# Reshaping a helical minibinder for a DUF3052 protein

The target was a DUF3052 domain-containing protein from Candidatus Planktophila sulfonica, and the sequence used may represent a single domain.

Target sequence: MGFAKGELILEIGYGPDCDDALRADIKKIVATDFHEDTTTEVVDAVLLWFRDGDGDLVDELMDASTYLSETGPIWVLTPKVGRDGHVEPSDIQDAGPTCGLSQTSTIAVAKDWTATRLVARKAGKR

Starting binder, 63 residues: NEEERERRRREIDREIMFEMVRLIRRLMALKREKDASEEEREIITILIIILQKEKRAVRRRRQ

Co-folded model of the target and the binder:
Amino acid sequence: MGFAKGELILEIGYGPDCDDALRADIKKIVATDFHEDTTTEVVDAVLLWFRDGDGDLVDELMDASTYLSETGPIWVLTPKVGRDGHVEPSDIQDAGPTCGLSQTSTIAVAKDWTATRLVARKAGKR
Amino acid sequence: NEEERERRRREIDREIMFEMVRLIRRLMALKREKDASEEEREIITILIIILQKEKRAVRRRRQ
Repeated sequence: MGFAKGELILEIGYGPDCDDALRADIKKIVATDFHEDTTTEVVDAVLLWFRDGDGDLVDELMDASTYLSETGPIWVLTPKVGRDGHVEPSDIQDAGPTCGLSQTSTIAVAKDWTATRLVARKAGKR
Repeated sequence: NEEERERRRREIDREIMFEMVRLIRRLMALKREKDASEEEREIITILIIILQKEKRAVRRRRQ
């Protein structure tokens, strides 16, 4: 996932189904606590835990992007196929462009979770 | 019909949410400007919080 020490992370959608070992690993790397969606500070990346049934992914991505730096990623964490709340890859692919985001990678990050990296389309453009 | 009116309402609310995100992001940029006083940063923070609440209300209408 490419995190660095001192990065500010906004976490959205945390719950009892989330992978606490992954959270602990990320917190150890960045050496900061996660911000919540009540933040008024710019963050370097967003961790968005999203399951089918959580609502409209476009709305979630809009909210996630509110405080995100112009170049930072949104990591959409979705349950793997066969798990409760599994999200079809096509749904993520369709939602990103509506919010001005491009998908750059998808990786398995935990036993039950896949992470999809979204960044602003044409990052750095005026 | 009622289903079509509801769809149009959700589309309008999505547009409102996009504009609110744009406004919040502009306020955050102003908050970071070198010449902003601490008093100005406090006022801008209050405005951000108010707009966050309004955006969440619009989003709840969409669900």

The site centered on a target helix bearing acidic D59, E60 and D63 alongside V58, M62, T66 and Y67. Around it lay D56, T98, a loop from D37 to V42 and another from L68 to E70. The binder faced this surface with two helices.

All structures and binding outcomes here were computed rather than measured. Each step made replacements in the parent sequence, meaning the best design up to that point.

## Step 1: R to H at position 56, R to K at position 62

The predicted effect of these second-helix replacements was a decrease in binding. In the parent, binder R56 hydrogen-bonded to the backbone of target D37, and binder R62 formed salt bridges with target D56 and D59. Histidine is shorter and mostly uncharged, while lysine lacks arginine's forked tip, so either may have weakened these links. The variant could not be placed reliably on the target and was dropped.

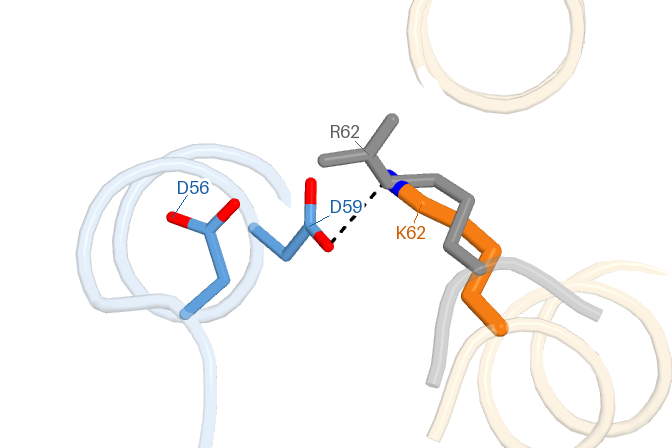
R to K at binder position 62 near target D56 and D59, with the old side chain gray, the new one orange and target residues blue. These views use one predicted model apiece and draw its polar contacts as dashes; the discussion ignores those that don't recur across predictions.

## Step 2: R to I at position 14, M to A at position 28

Applied to the first helix, this pair was predicted to be detrimental. Binder R14 had paired with target D56 and rested on V58, while binder M28 lay against target V42 and Y67. Isoleucine cannot form a salt bridge and alanine offers little surface, although no dependable model of the complex emerged to show which mattered. The parent was kept.

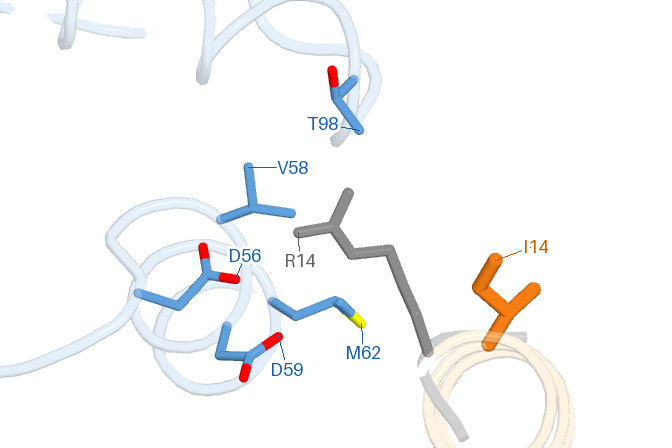
R to I at position 14, laid onto the earlier design's pose, near target D56, V58, D59, M62 and T98.

## Step 3: R to Q at position 32, R to K at position 59

With these replacements, binding was expected to be far better. Binder Q32, on the first helix, touched target V42 as arginine had. On the second, K59 preserved the salt bridges to target E60 and D63. Nearby, binder M17 shifted from target M62 to D63, and binder F18 reached target V58. These modest changes did not explain so large a gain. The variant became the parent.

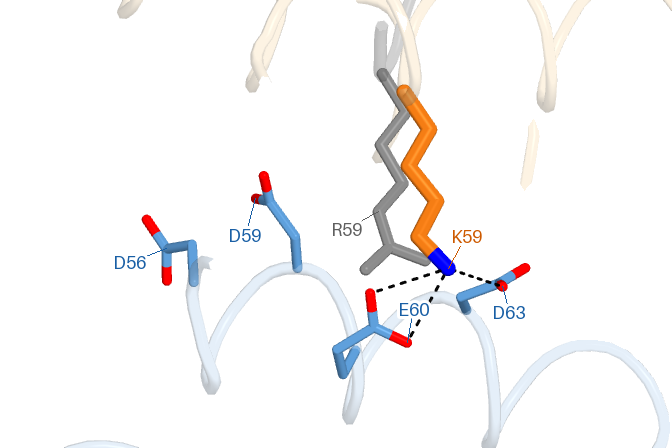
R to K at position 59, with target D56, D59, E60 and D63.

## Step 4: K to S at position 31, R to A at position 56

The computed verdict was much worsened binding. Binder K31, late in the first helix, had hydrogen-bonded to target T40 and paired with E41, and binder R56 now had a salt bridge to target D37. Neither short replacement kept a stable contact, and binder F18 also left target V58 and T98. Losing both positive charges beside an acidic loop probably contributed. The parent stood.

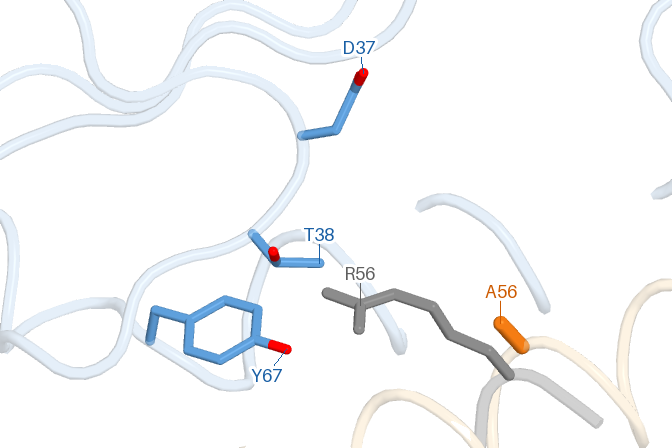
R to A at position 56, with target D37, T38 and Y67.

## Step 5: V to F at position 21, R to H at position 25

Of the parent and this first-helix variant, the parent was by far the better predicted binder and was retained. Binder F21 kept valine's contacts with target M62 and T66 and added D63. Binder H25 kept arginine's hydrogen bond to the backbone of target L68 but lost the one to S65. Binder F18 slipped off target T98, so the bulky ring may have disturbed the fit, or histidine may have been too short.

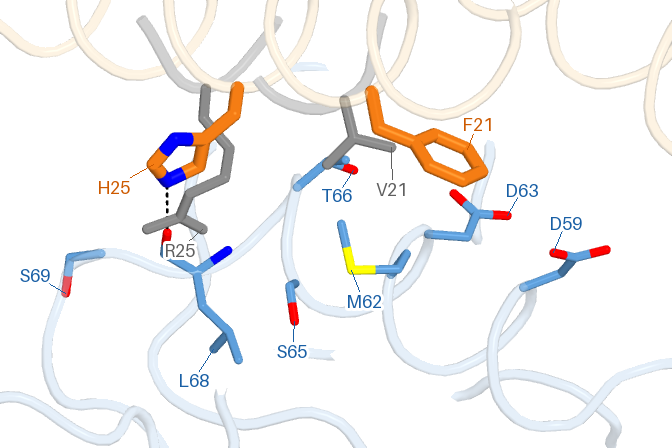
V to F at position 21 and R to H at position 25, with target M62, D63, S65, T66 and L68.

## Step 6: R to I at position 25, K to Y at position 59

The modelled change was a large decrease in binding. Isoleucine's side chain could not supply the hydrogen bonds that binder R25 made to the backbone of target S65 and L68. Tyrosine could not reproduce the salt bridges from binder K59 to target E60 and D63. The variant's placement was uncertain, leaving these explanations as inferences, and it was discarded.

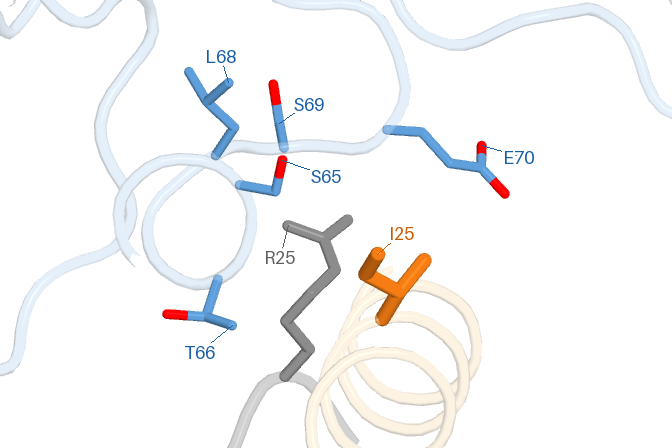
R to I at position 25, with target S65, T66, L68, S69 and E70.

## Step 7: F to M at position 18, R to I at position 56

These replacements were predicted to be strongly detrimental. Binder F18, on the first helix, had spanned target V58, M62 and T98, whereas methionine touched only M62. Binder I56 lost arginine's links to target D37 and found no lasting alternative. A broad ring probably covered the patch better than a flexible chain, though the lost charge may also have counted. The parent was unchanged.

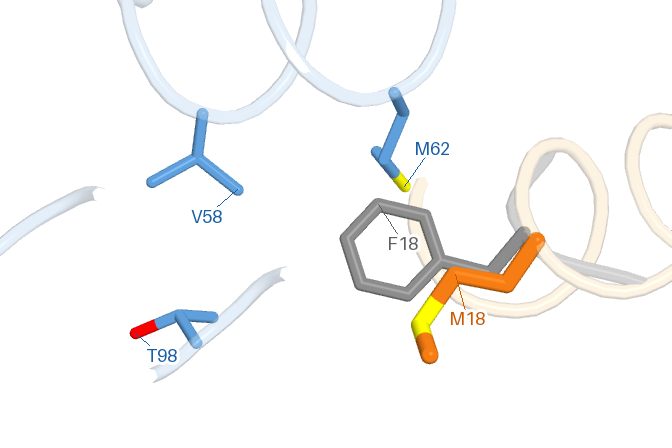
F to M at position 18, with target V58, M62 and T98.

## Step 8: M to L at position 28, K to F at position 55

With this pair, binding was expected to be better. Binder L28 kept methionine's contacts with target V42 and Y67 and exchanged E41 for T66. Binder F55, on the second helix, gave up lysine's salt bridge to target D63 and instead lay against M62 and D63. Nonpolar packing along the target helix may have outweighed the lost charge pair. Both replacements were carried forward.

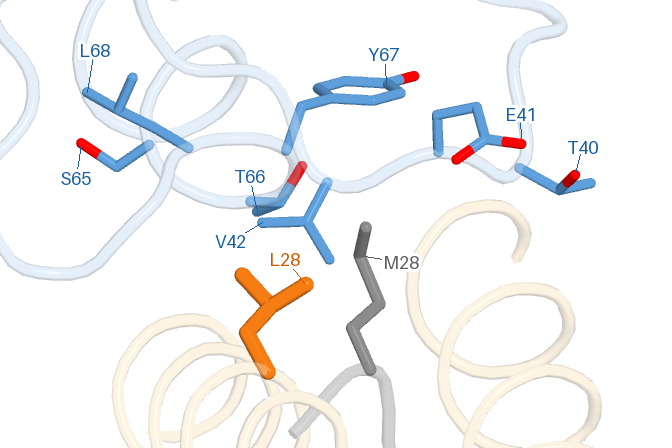
M to L at position 28, with target residues including E41, V42, T66 and Y67.

## Step 9: L to Y at position 28, F to N at position 55

The predicted verdict was much worsened binding. Binder Y28 still touched target V42 and hydrogen-bonded to the T66 backbone, but left Y67 for L68 and S69. Binder N55 touched only target T66, abandoning M62 and D63. Binder R25 also lost target S65. Tyrosine may have been too large for its niche, and asparagine too small and polar to replace a ring. The parent stayed.

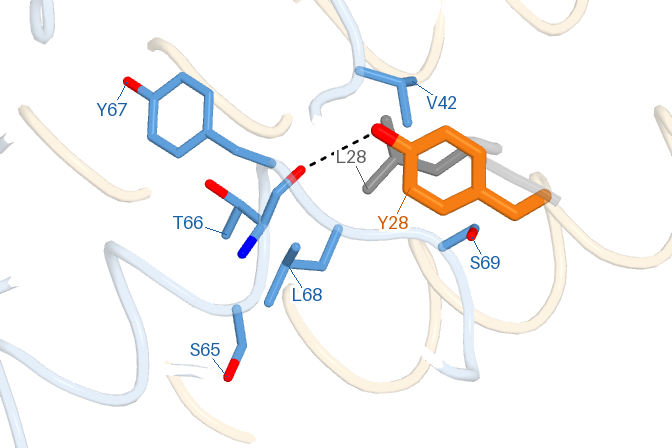
L to Y at position 28, with target V42, T66, Y67, L68 and S69.

## Step 10: R to P at position 26, I to L at position 44

Of the two sequences, the variant was the better predicted binder, and it became the parent. Neither position, on the first and second helix respectively, held a steady target contact before or after. Binder F55 gained target T66, while binder K59 lost its packing against target D59. Proline tends to bend or break helices and might have adjusted the fit indirectly, but the contacts left the cause unclear.

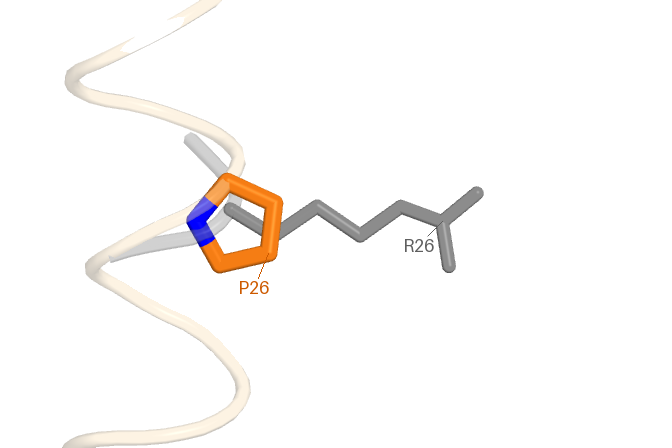
R to P at position 26, with no target residue close enough to be drawn.

## Step 11: Q to T at position 32, R to Y at position 62

The computed effect was a large drop in binding. Binder T32 touched target V42 just as glutamine had. Binder Y62 still rested on target D59 but lost arginine's salt bridges to D56 and D59, and binder F55 left target T66. The missing charge seemed the likelier cause, although it was not tested alone. Neither replacement was kept.

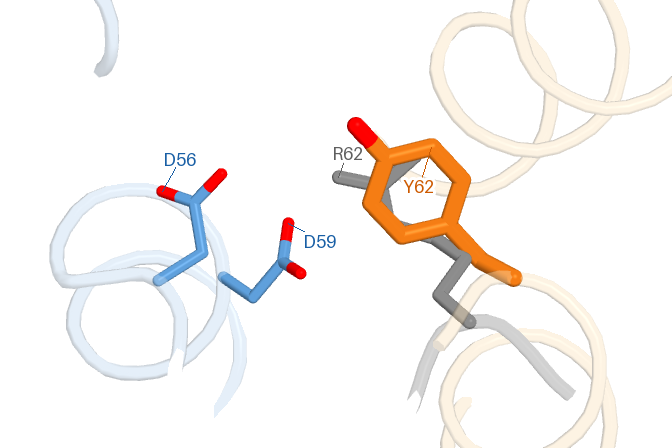
R to Y at position 62, with target D56 and D59.

## Step 12: R to Y at position 14, Q to H at position 52

In this binder, the pair was predicted to be detrimental. Binder Y14 lay against target V58 and M62, forfeiting arginine's salt bridges to D56 and D59. Binder H52, on the second helix, stayed against target Y67 but traded glutamine's hydrogen bond to the T66 backbone for bonds to D63 and Y67. The new contacts apparently did not repay the losses, and the parent remained.

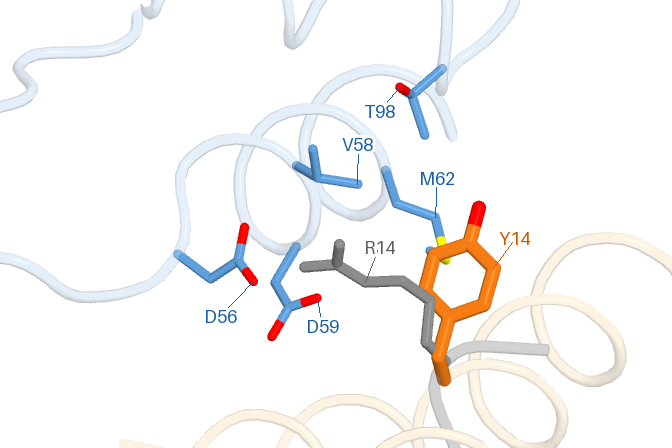
R to Y at position 14, with target D56, V58, D59, M62 and T98.

## Step 13: I to R at position 49, Q to Y at position 52

With these second-helix replacements, binding was expected to be far poorer. Binder R49 touched target T40, as isoleucine had. Binder Y52 lost the hydrogen bond to the target T66 backbone, formed one to D63, and pressed against D63, T66 and Y67. Binder L28 lost target T66, suggesting that the ring crowded this region. The variant was set aside.

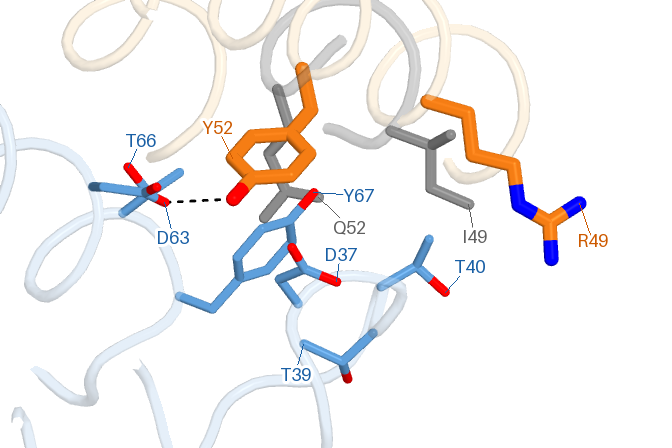
I to R at position 49 and Q to Y at position 52, with target T40, D63, T66 and Y67.

## Step 14: I to Q at position 24, R to Q at position 62

The modelled verdict was much worsened binding. Binder I24, on the first helix, had rested on target T66, and binder R62 had paired with target D56 and D59. Glutamine made the first position polar and the second neutral, plausibly weakening both. No trustworthy bound arrangement was found, and the parent was kept.

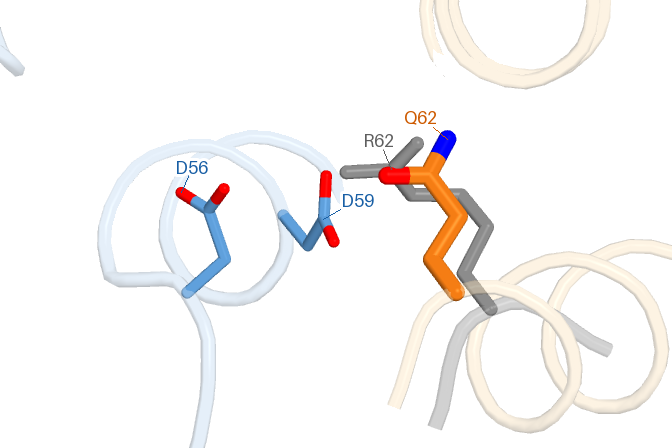
R to Q at position 62, with target D56 and D59.

## Step 15: I to R at position 49, R to Y at position 56

Neither parent nor variant was clearly the better predicted binder, so the parent stayed. Binder Y56 had no persistent contact, losing arginine's salt bridge to target D37 and hydrogen bond to Y67. Binder R49 left target T40, touched T38 and hydrogen-bonded to the D37 backbone. One arginine may thus have stood in for the other. Tolerance of R49 here also pointed toward Y52 as the problem in step 13, without proving it.

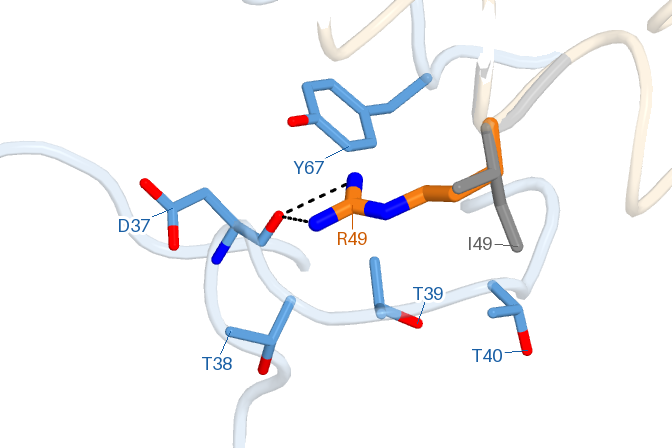
I to R at position 49, with target D37, T38, T39, T40 and Y67.

## Step 16: F to M at position 18, F to K at position 55

The predicted change was a large decrease in binding. Binder M18 kept target M62 but lost T98, as in step 7. Binder K55 restored the original salt bridge to target D63 and still touched T66, but left M62. Removing both rings from around target M62 probably cost more than the charge pair returned. The parent was retained.

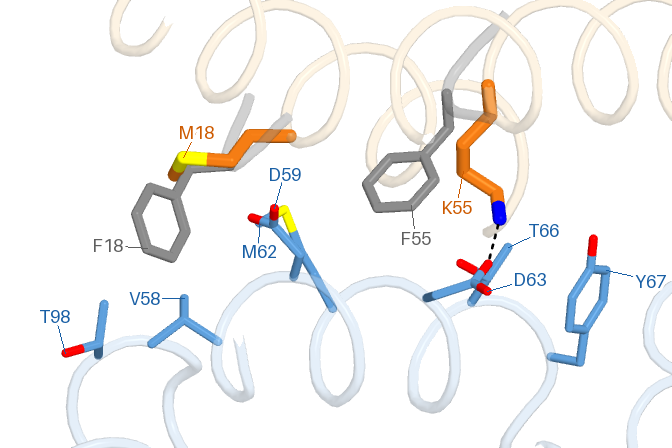
F to M at position 18 and F to K at position 55, with target M62, D63, T66 and T98.

## The resulting design

The best design came from step 10 and carried the replacements from steps 3, 8 and 10. It was predicted to bind far better than the start, with a confidently modelled interface.

Final sequence: NEEERERRRREIDREIMFEMVRLIRPLLALKQEKDASEEEREILTILIIILQKEFRAVKRRRQ

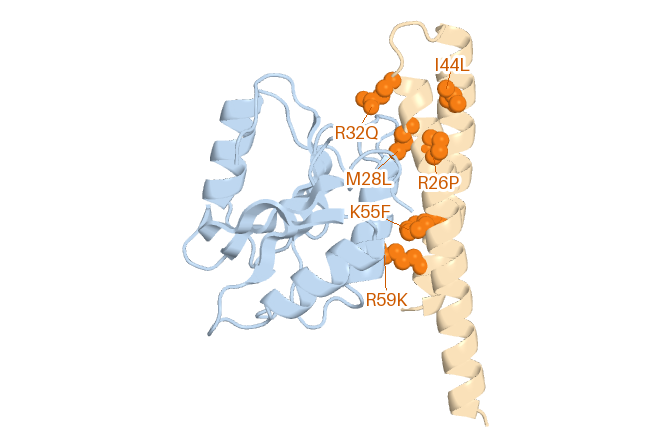
The final complex, with the target pale blue, the binder pale orange and side chains that differ from the start as orange spheres.

## What the predictions favor

Because replacements came in pairs, these preferences remain inferences. The predictions favored a nonpolar center: binder F18 and F55 against target M62, supported by M17 and a compact V21, with I24 on target T66 and L28 among target V42, T66 and Y67.

Around that center, they favored positive side chains, with binder R14 and R62 facing target D56 and D59, and binder K59 facing target E60 and D63. Binder R25 and Q52 supplied hydrogen bonds to the target backbone between S65 and E70. The target loop from D37 to V42 appeared to suit long polar side chains, such as binder K31 and an arginine at binder position 56 or 49.

The patterns to avoid were neutralizing the charges that faced the acidic cluster, giving up either phenylalanine, shortening R25, and introducing bulky rings at binder positions 21, 28 or 52.